# Substitutions in an antibody Fv against a bacterial DNA-binding protein

The target is a bacterial DNA-binding protein: MNQEVLDNLQLAERWKLIGTQTAIAKRFQRLRALPKSNPRHLKAFKIGNQARYRLLDIMEYEDRNAQRSRRTIGSNQASR

The starting antibody Fv has a heavy chain (HC) and a light chain (LC), each numbered sequentially: VH: QVQLVESGGGVVQPGGSLRLSCAASGFTFSSSWMHWVRQVPGKGLEWVAIILTGIGKTYYADSVQGRFTISRDNSKKTLFLRMNSLRAEDTAVYYCAKFDRNKEGFDYWGQGTLVTVSS VL: DIQMTQSPSTLSASVGDRVTITCRASQGINIYLAWYQQKPGKAPKLLIYKSSNLYSGVPSRFSGSGSGTEFTLTITSLQPEDFATYYCQQVLYGFTFGQGTKVEIK

Here is the predicted structure of the unmutated complex.
């Protein structure tokens, strides 16, 4: 099993977000800044000054938030 | 005091099936990533499968994909591994393990249950 | 898949020796590496997480270092109870163990 690491653009494409690259990056920054106890907290790590996302952490985020209006984005992705 | 206890191991013929169980206590089972890891006697460790939280998405090692199914029952705090189409190379001690997402390591392991696949 | 290679495969040492075990990843894994100790007939125990952090209850003679592709586990004064097999594991791109290093007491 190979796990990918996503950048902001790849995560935006996975979630089918609409907006400028800058607006999407600010949206993800706000999610990363949430307390770890908040279910919408977006877990990330850094390469240099750039945020990166492990696929397993994104899938856990999607599972945790599956009952919300954003479920369609998560449910359209392959399980694995 | 975290405890993981595996059961259900035994001797089975090639092509047979077994279901392993792992009883968990001493931690919040429903919010933990749970895994199976196996070890051929006298050999190294091989990761087998993971089940996540939420709706419980699963991933498998290539060696067991399509033959093994990991599942969980959060109300009973029990992890399962259903093994079908067993092969001689599946002979191993099977460990239930808890992954700590903050430390990024397997902080608790059961003592294992032996599965022997032989004719 | 990512490969994790440990060296040496077997190491013989005396009580009191400084022991170093190396783990190499086939691609960069940042600091997402754990070390485990396993004694015969027992489950593995977590020693080090995120390359260099000592897990609770682990003696301070154990230490870890490295990032990227090269990592080391060091035991600064080998004790009789440290006879065991040691495994590294990457946890960034899945969950891949090294093949193990058996430490034998002379």
């Amino acid at each position: 099993m190979n796990q990918e690491v996503l950048d902001n653009l790849q995560l935006a494409e996975r979630w089918k977000l609409i907006g400028t690259q800058t607006a999407i990056a600010k949206r993800f920054q706000r999610l990363r800044a949430l307390p770890k106890s908040n279910p919408r907290h977006l877990k990330a790590f850094k390469i240099g000054n750039q945020a990166r996302y492990r696929l397993l952490d994104i899938m856990e985020y999607e599972d945790r938030n599956a009952q919300r209006s954003r479920r369609t984005i998560g449910s359209n992705q392959a399980s694995r | 005091q975290v405890q993981l206890v595996e059961s259900g191991g035994g001797v089975v013929q090639p092509g047979g099936s077994l279901r392993l169980s792992c009883a968990a206590s001493g931690f919040t089972f429903s919010s933990s990533w749970m895994h199976w890891v196996r070890q051929v006697p006298g050999k190294g460790l091989e990761w087998v499968a993971i089940i996540l939280t939420g709706i419980g998405k699963t991933y498998y090692a290539d060696s067991v994909q399509g033959r093994f199914t990991i599942s969980r029952d959060n109300s009973k705090k029990t992890l399962f591994l259903r093994m079908n189409s067993l092969r001689a190379e599946d002979t191993a001690v099977y460990y239930c393990a808890k992954f700590d997402r903050n430390k990024e390591g397997f902080d608790y392991w059961g003592q294992g249950t032996l599965v022997t696949v032989s004719s | 898949d990512i490969q994790m290679t440990q060296s040496p495969s077997t190491l013989s040492a005396s009580v009191g020796d400084r022991v170093t075990i190396t783990c190499r990843a086939s691609q960069g894994i940042n600091i997402y590496l754990a070390w485990y100790q396993q004694k015969p007939g027992k489950a593995p125990k977590l020693l080090i997480y995120k390359s260099s952090n000592l897990y609770s209850g682990v003696p301070s003679r154990f230490s870890g270092s490295g990032s990227g592709t090269e990592f080391t586990l060091t035991i600064t004064s080998l004790q009789p109870e440290d006879f065991a097999t040691y495994y590294c594991q990457q946890v960034l791109y899945g969950f891949t163990f090294g093949q193990g290093t058996k430490v034998e007491i002379k």

All structures and binding effects here are computed predictions, not measurements.

## Round 1

What happens when HC Gly54Trp and HC Ile55Leu enter CDR-H2 together? Predicted affinity increases, and the pair joins the running best.

HC Gly54 only grazes target Asp63, whereas the tryptophan lies against target Asp63, Arg64 and Gln67 and makes a backbone hydrogen bond to Glu60. HC Leu55 rests on target Asp63, as the isoleucine does. A broad ring covering more of the helix is a plausible cause, though neither substitution is tested alone.

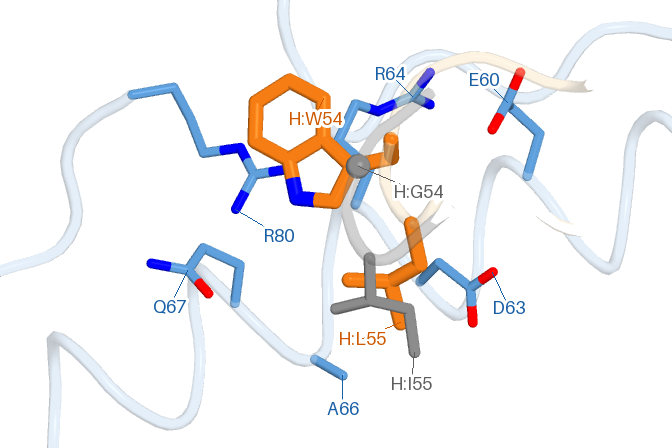
HC Gly54Trp and Ile55Leu near target Glu60, Asp63, Arg64 and Gln67, with old side chains gray, new ones orange and target residues blue. Dashes in these pictures mark polar contacts in a single prediction; the text follows the consensus of the predictions, so the two can differ.

## Round 2

Does exchanging one positive side chain for another, HC Lys57Arg in CDR-H2, matter? It increases predicted affinity and is carried forward.

Both residues touch target Asp63 and form a salt bridge with it, but arginine also reaches target Met59. Its flat guanidinium group probably adds packing while preserving the charge pair. A hydrogen bond from HC Asn102 to target Lys36 is lost.

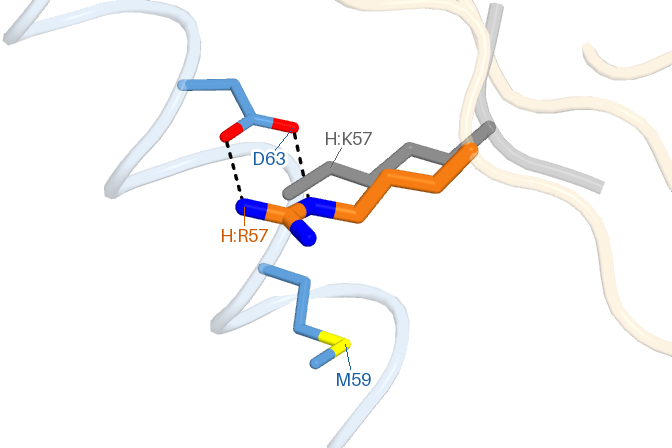
HC Lys57Arg beside target Met59 and Asp63.

## Round 3

How does LC Tyr32Arg fare in CDR-L1? Predicted affinity decreases sharply, so the tyrosine stays.

LC Tyr32 lies against target Phe45, on a strand. The variant cannot be placed reliably, leaving its contacts unknown, but a flexible, charged side chain is probably a poor replacement for a ring beside this hydrophobic residue.

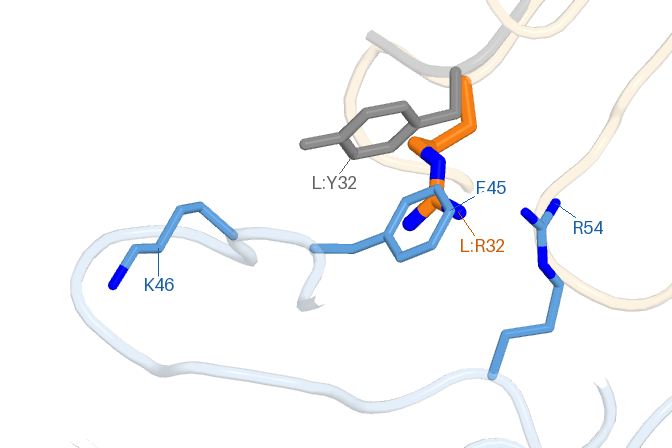
LC Tyr32Arg with target Phe45, Lys46 and Arg54.

## Round 4

What follows from HC Leu55Gly in CDR-H2 with HC Lys103Ile in CDR-H3? A large decrease in predicted affinity follows, and neither is kept.

Glycine gives up most of the leucine's contact with target Asp63, while neither residue at HC 103 steadily engages the target. HC Trp33 also loses target Arg54 and Asp57, and HC Leu52 loses target Glu60. Glycine may loosen the loop, although the isoleucine could contribute indirectly.

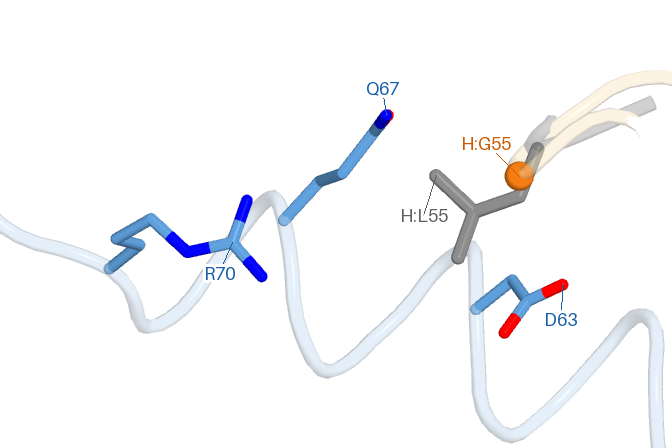
HC Leu55Gly near target Asp63, Gln67 and Arg70.

## Round 5

What does LC Leu92Ser do in CDR-L3? Predicted affinity decreases greatly, and the running best stands.

The leucine nestles against target Val5, Phe45 and Ile47, all hydrophobic. No trustworthy binding arrangement emerges with serine, which is presumably too small and polar to cover that patch.

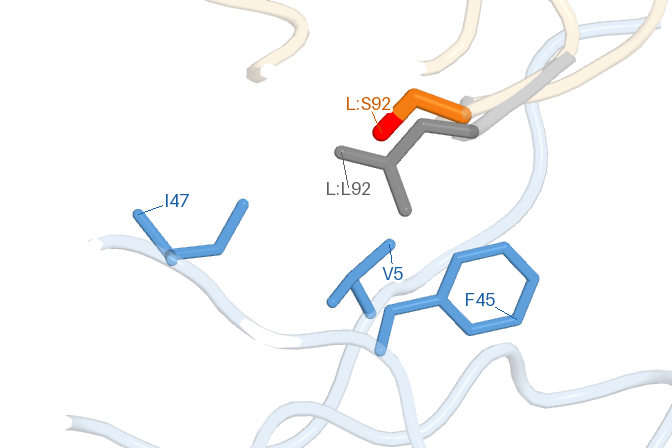
LC Leu92Ser with target Val5, Phe45 and Ile47.

## Round 6

How does the design respond to HC Leu52Ala in CDR-H2? Its predicted affinity decreases steeply, so leucine is retained.

HC Leu52 sits against target Leu56 and Glu60, whereas alanine merely brushes target Met59 and Asp63. The antibody shifts: HC Trp33 trades its packing against target Arg54 and Asp57, and its hydrogen bond to Glu60, for contacts with Met59 and Asp63. The leucine seems to help hold the heavy chain in register along the helix.

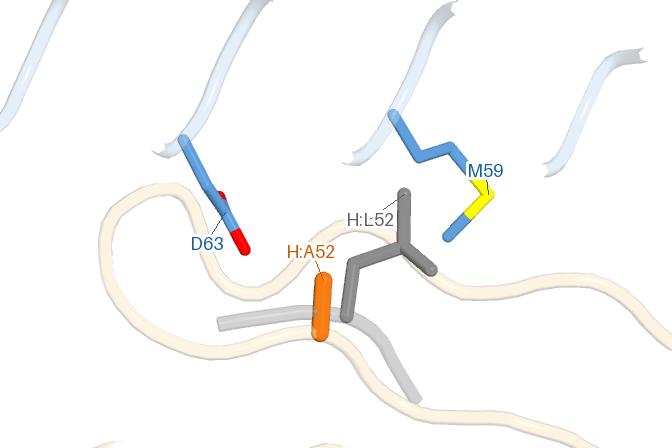
HC Leu52Ala beside target Met59 and Asp63.

## Round 7

What comes of shortening a CDR-L3 amide with LC Gln90Asn? Predicted affinity is essentially unchanged, and the substitution is not adopted.

Neither side chain keeps a stable contact with the target. A hydrogen bond appears between LC Asp1 and target Gln3, with no evident benefit.

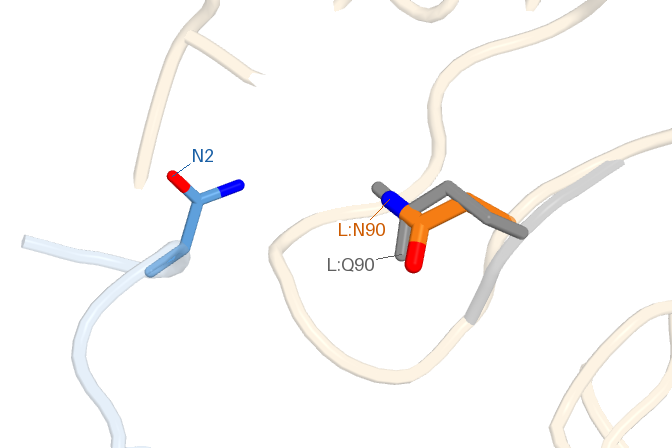
LC Gln90Asn with target Asn2.

## Round 8

What if HC Trp33Asn in CDR-H1 accompanies HC Thr53Tyr and HC Trp54Asp in CDR-H2? Predicted affinity decreases sharply, and all three are dropped.

HC Asn33 keeps a hydrogen bond to target Glu60 but lacks the tryptophan's packing across target Arg54, Leu56, Asp57 and Glu60. HC 53 and 54 both lose their hydrogen bonds to target Glu60, and the new aspartate sits against another acid, target Asp63. Together these changes appear to outweigh a new salt bridge from HC Arg101 to target Glu60.

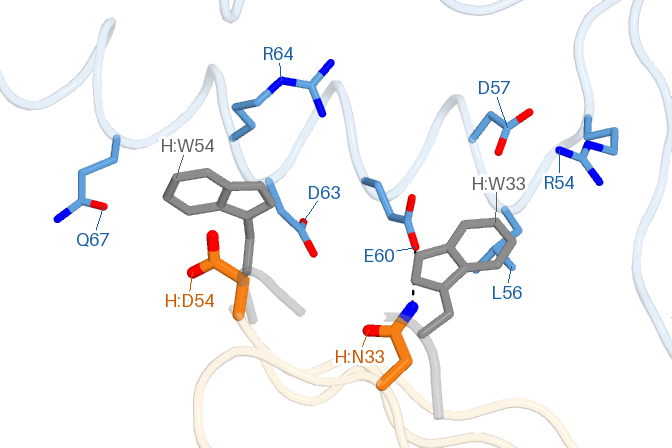
HC Trp33Asn and Trp54Asp near target Arg54, Leu56, Asp57, Glu60 and Asp63.

## Round 9

How does a different ring, LC Tyr32His, compare with the running best? The decrease in predicted affinity is large, and tyrosine remains.

As with arginine, the complex cannot be modelled with confidence. Histidine is aromatic but smaller and more polar, suggesting that target Phe45 prefers the broader hydrophobic face of tyrosine.

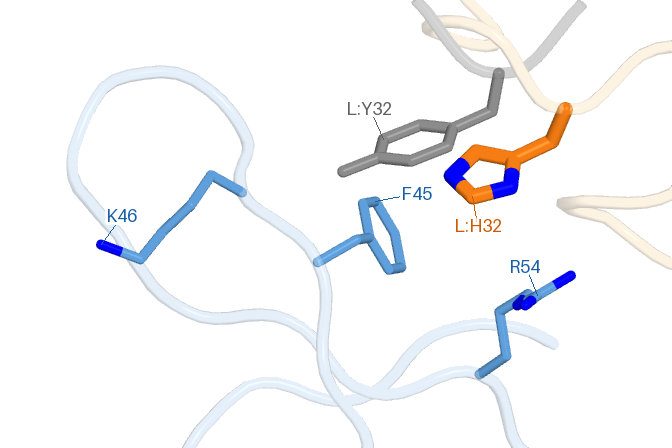
LC Tyr32His with target Phe45, Lys46 and Arg54.

## Round 10

Where do HC Thr53Asp, HC Arg57Leu and, in CDR-L1, LC Asn30Leu lead? They greatly decrease predicted affinity and are set aside.

HC 53 loses its hydrogen bonds to target Glu60 and brings a negative charge near target Asp63. HC Leu57 still touches the helix but cannot form a salt bridge. LC 30 swaps a hydrogen bond to the backbone of target Lys46 for contact with Phe45, and the antibody moves. Adding an acid while removing a base probably suits this acidic helix poorly.

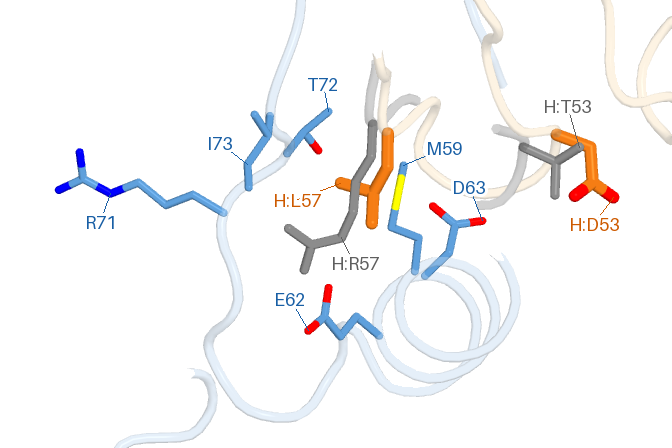
HC Arg57Leu and Thr53Asp near target Met59, Glu62 and Asp63.

## Round 11

What is the effect of HC Asn102Asp in CDR-H3, LC Gly28Glu in CDR-L1 and LC Gly94Tyr in CDR-L3? Predicted affinity increases, making this the running best.

Neither glycine offers much contact. Now LC Glu28 leans on target Ile47, and LC Tyr94 on target Glu4 and Leu56, although LC Leu92 loses target Val5. HC 102 only skims target Lys36, before and after. Filling unused space at the glycines is a likely explanation, but the individual contributions cannot be separated.

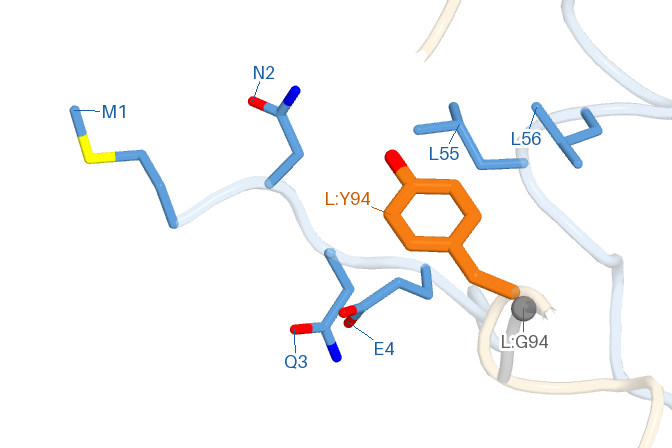
LC Gly94Tyr near target Met1, Gln3, Glu4 and Leu56.

## Round 12

How do HC Tyr59Leu in CDR-H2, HC Arg101Lys in CDR-H3 and LC Tyr93Pro in CDR-L3 perform together? Predicted affinity decreases, and none is carried forward.

HC 59 keeps target Leu56 but loses Met59. HC 101 retains its backbone hydrogen bond to target Lys43 while its salt bridge moves from Asp57 to Glu60. LC Pro93 touches target Glu4 as well as Val5. With further contacts gained elsewhere, the interface offers no clear reason for the decrease.

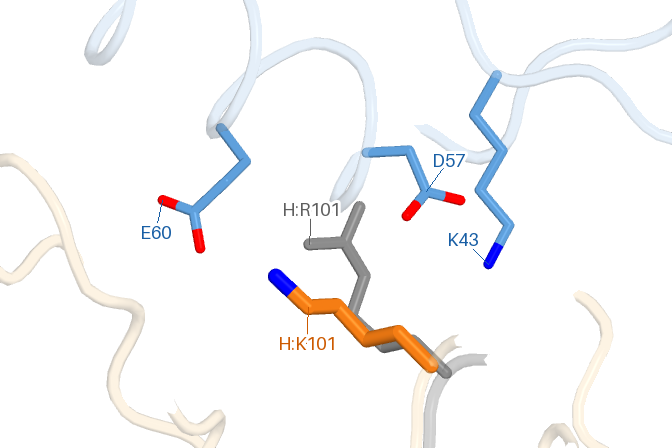
HC Arg101Lys with target Lys43, Asp57 and Glu60.

## Round 13

What about HC Leu52Ile with the CDR-H3 substitutions HC Arg101Tyr and HC Glu104Asn? This set decreases predicted affinity steeply and is discarded.

HC Tyr101 adds packing but forfeits the salt bridge to target Asp57. HC Glu104 pairs with target Lys43 and Arg54, whereas asparagine manages only a hydrogen bond to the latter. HC 52 moves from target Glu60 to Met59, and HC Thr53 and Trp54 lose their backbone hydrogen bonds to target Glu60. Both lost charge pairs and a disturbed CDR-H2 may contribute.

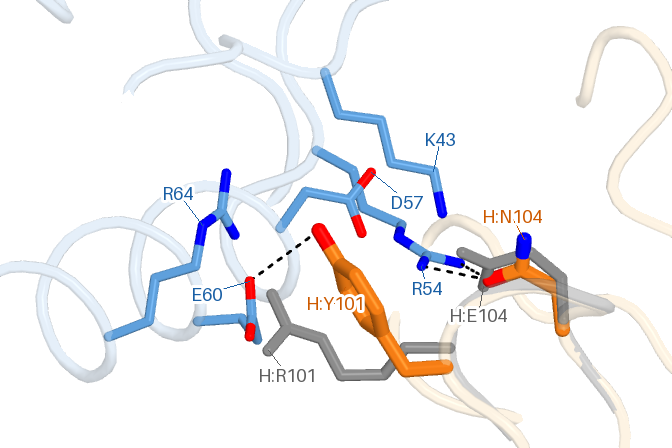
HC Arg101Tyr and Glu104Asn near target Lys43, Arg54, Asp57 and Glu60.

## Round 14

What results from HC Tyr59Asp with LC Ile29Leu in CDR-L1 and LC Val91Ile in CDR-L3? Predicted affinity increases, and all three enter the running best.

HC Asp59 gives up the tyrosine's contacts with target Leu56 and Met59. LC 29 still only grazes target Ile47, and LC 91 keeps its backbone hydrogen bond to target Arg54. These sites do not explain the increase, but their neighbours might: HC Leu52 now touches target Met59, HC Arg57 hydrogen-bonds to that residue's backbone, and LC Tyr32 reaches target Ile47.

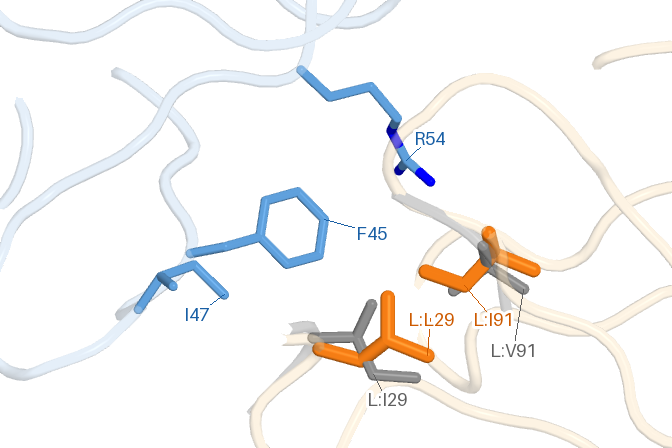
LC Val91Ile and Ile29Leu with target Phe45, Ile47 and Arg54.

## Round 15

How does the combination of HC Trp33Phe, HC Trp54Asp and LC Leu92Phe fare? Predicted affinity decreases greatly, leaving the running best as it is.

Lacking the indole nitrogen, HC Phe33 cannot make the tryptophan's hydrogen bond, and it touches only target Glu60. HC Asp54 loses the packing against target Asp63 and Arg64. The antibody slides, with backbone hydrogen bonds from HC 53 and 54 moving to target Asp63. LC Phe92 adds target Val5 and Arg54, apparently too little to offset losing both tryptophans.

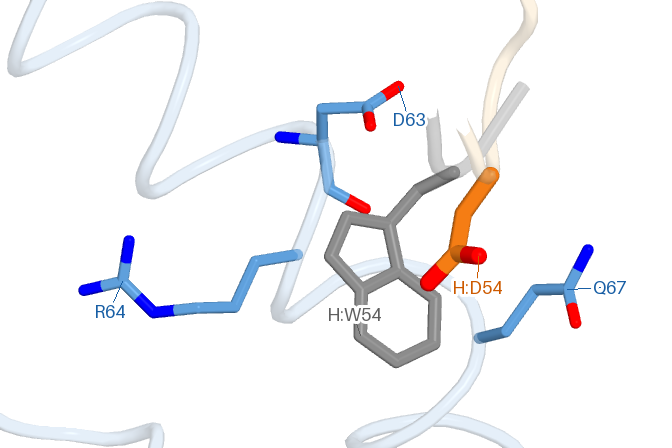
HC Trp54Asp beside target Asp63, Arg64 and Gln67.

## Round 16

What do HC Arg57Lys, HC Glu104Phe and LC Leu92Tyr bring? They bring a large decrease in predicted affinity and are not kept.

In the running best, HC Arg57 pairs with target Glu62 and Asp63, HC Glu104 pairs with target Lys43 and Arg54, and LC Leu92 touches target Phe45. The variant's placement is too uncertain to assign contacts. Lysine reverses round 2, and phenylalanine cannot form salt bridges, so both may contribute.

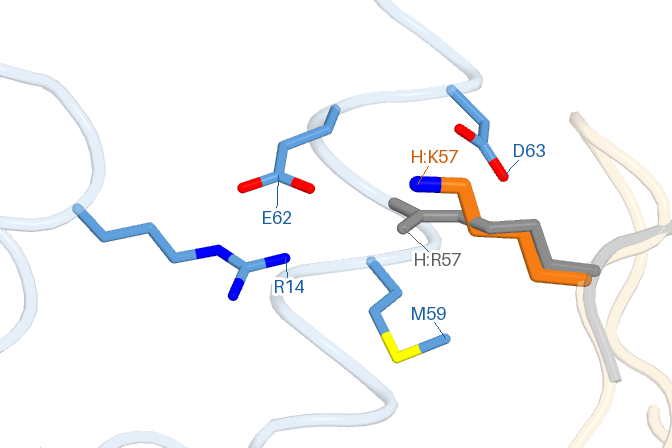
HC Arg57Lys with target Arg14, Met59, Glu62 and Asp63.

## Round 17

What happens with HC Trp33Lys, HC Leu55Phe and LC Leu92Phe? Predicted affinity decreases sharply, and the running best holds.

HC Lys33 forms a salt bridge with target Glu60 but abandons Arg54, Leu56 and Asp57. Both phenylalanines reach further than the leucines, HC 55 to target Ala66 and Arg71, and LC 92 to target Val5 and Arg54. Yet the antibody shifts, and HC Leu52 and Thr53 let go of target Glu60. Extra contact at the edges seemingly cannot repay disruption at the centre.

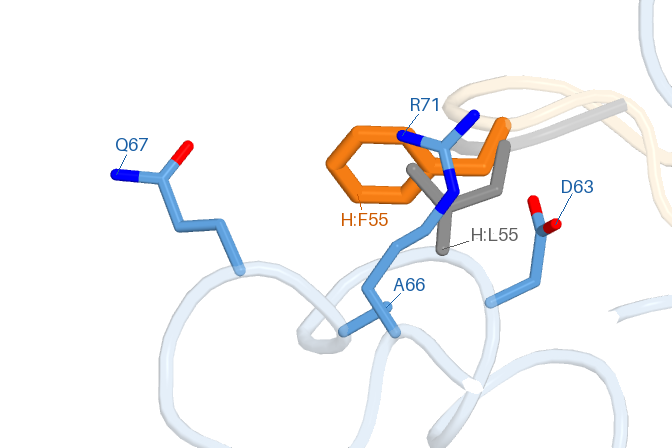
HC Leu55Phe near target Asp63, Ala66, Gln67 and Arg71.

## What this target wants

The best design overall comes from round 14, with a large increase in predicted affinity over the start and a confidently modelled interface. It carries HC Gly54Trp, Ile55Leu, Lys57Arg, Tyr59Asp and Asn102Asp, plus LC Gly28Glu, Ile29Leu, Val91Ile and Gly94Tyr.

Its sequence is: VH: QVQLVESGGGVVQPGGSLRLSCAASGFTFSSSWMHWVRQVPGKGLEWVAIILTWLGRTDYADSVQGRFTISRDNSKKTLFLRMNSLRAEDTAVYYCAKFDRDKEGFDYWGQGTLVTVSS VL: DIQMTQSPSTLSASVGDRVTITCRASQELNIYLAWYQQKPGKAPKLLIYKSSNLYSGVPSRFSGSGSGTEFTLTITSLQPEDFATYYCQQILYYFTFGQGTKVEIK

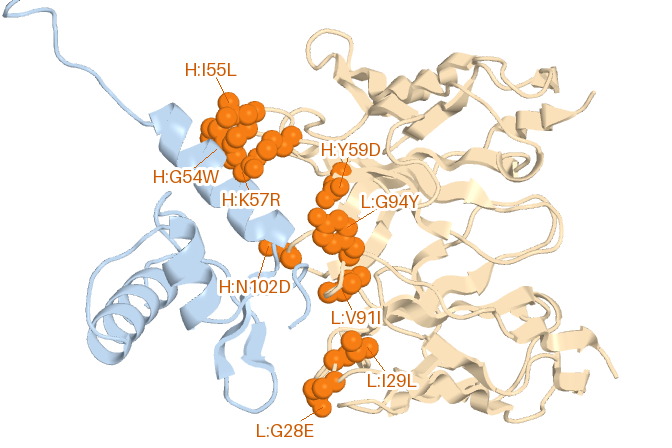
The whole final complex, with the target pale blue, the binder pale orange and side chains that differ from the start as orange spheres.

Along the target helix from Leu56 to Gln67, the predictions favor broad packing anchored by hydrogen bonds to Glu60: tryptophans at HC 33 and 54, threonine at HC 53, and leucines at HC 52 and 55. They also favor complementary charges, with HC Arg57 facing target Glu62 and Asp63, HC Arg101 facing target Asp57, and HC Glu104 facing target Lys43 and Arg54.

Around target Phe45 and Ile47, they favor the hydrophobic surfaces of LC Tyr32 and Leu92, with LC Glu28 and Tyr94 extending the interface in place of glycines. Single substitutions support the choices at HC 52, HC 57, LC 32 and LC 92; the others rest on grouped changes.

The predictions disfavor small or strongly polar replacements at LC 32 and 92, trimming HC Leu52, and combinations that remove HC Trp33 or Glu104 or put acids at HC 53 or 54. Designs that pull CDR-H2 away from target Glu60 have lower predicted affinity, even when they gain contacts elsewhere.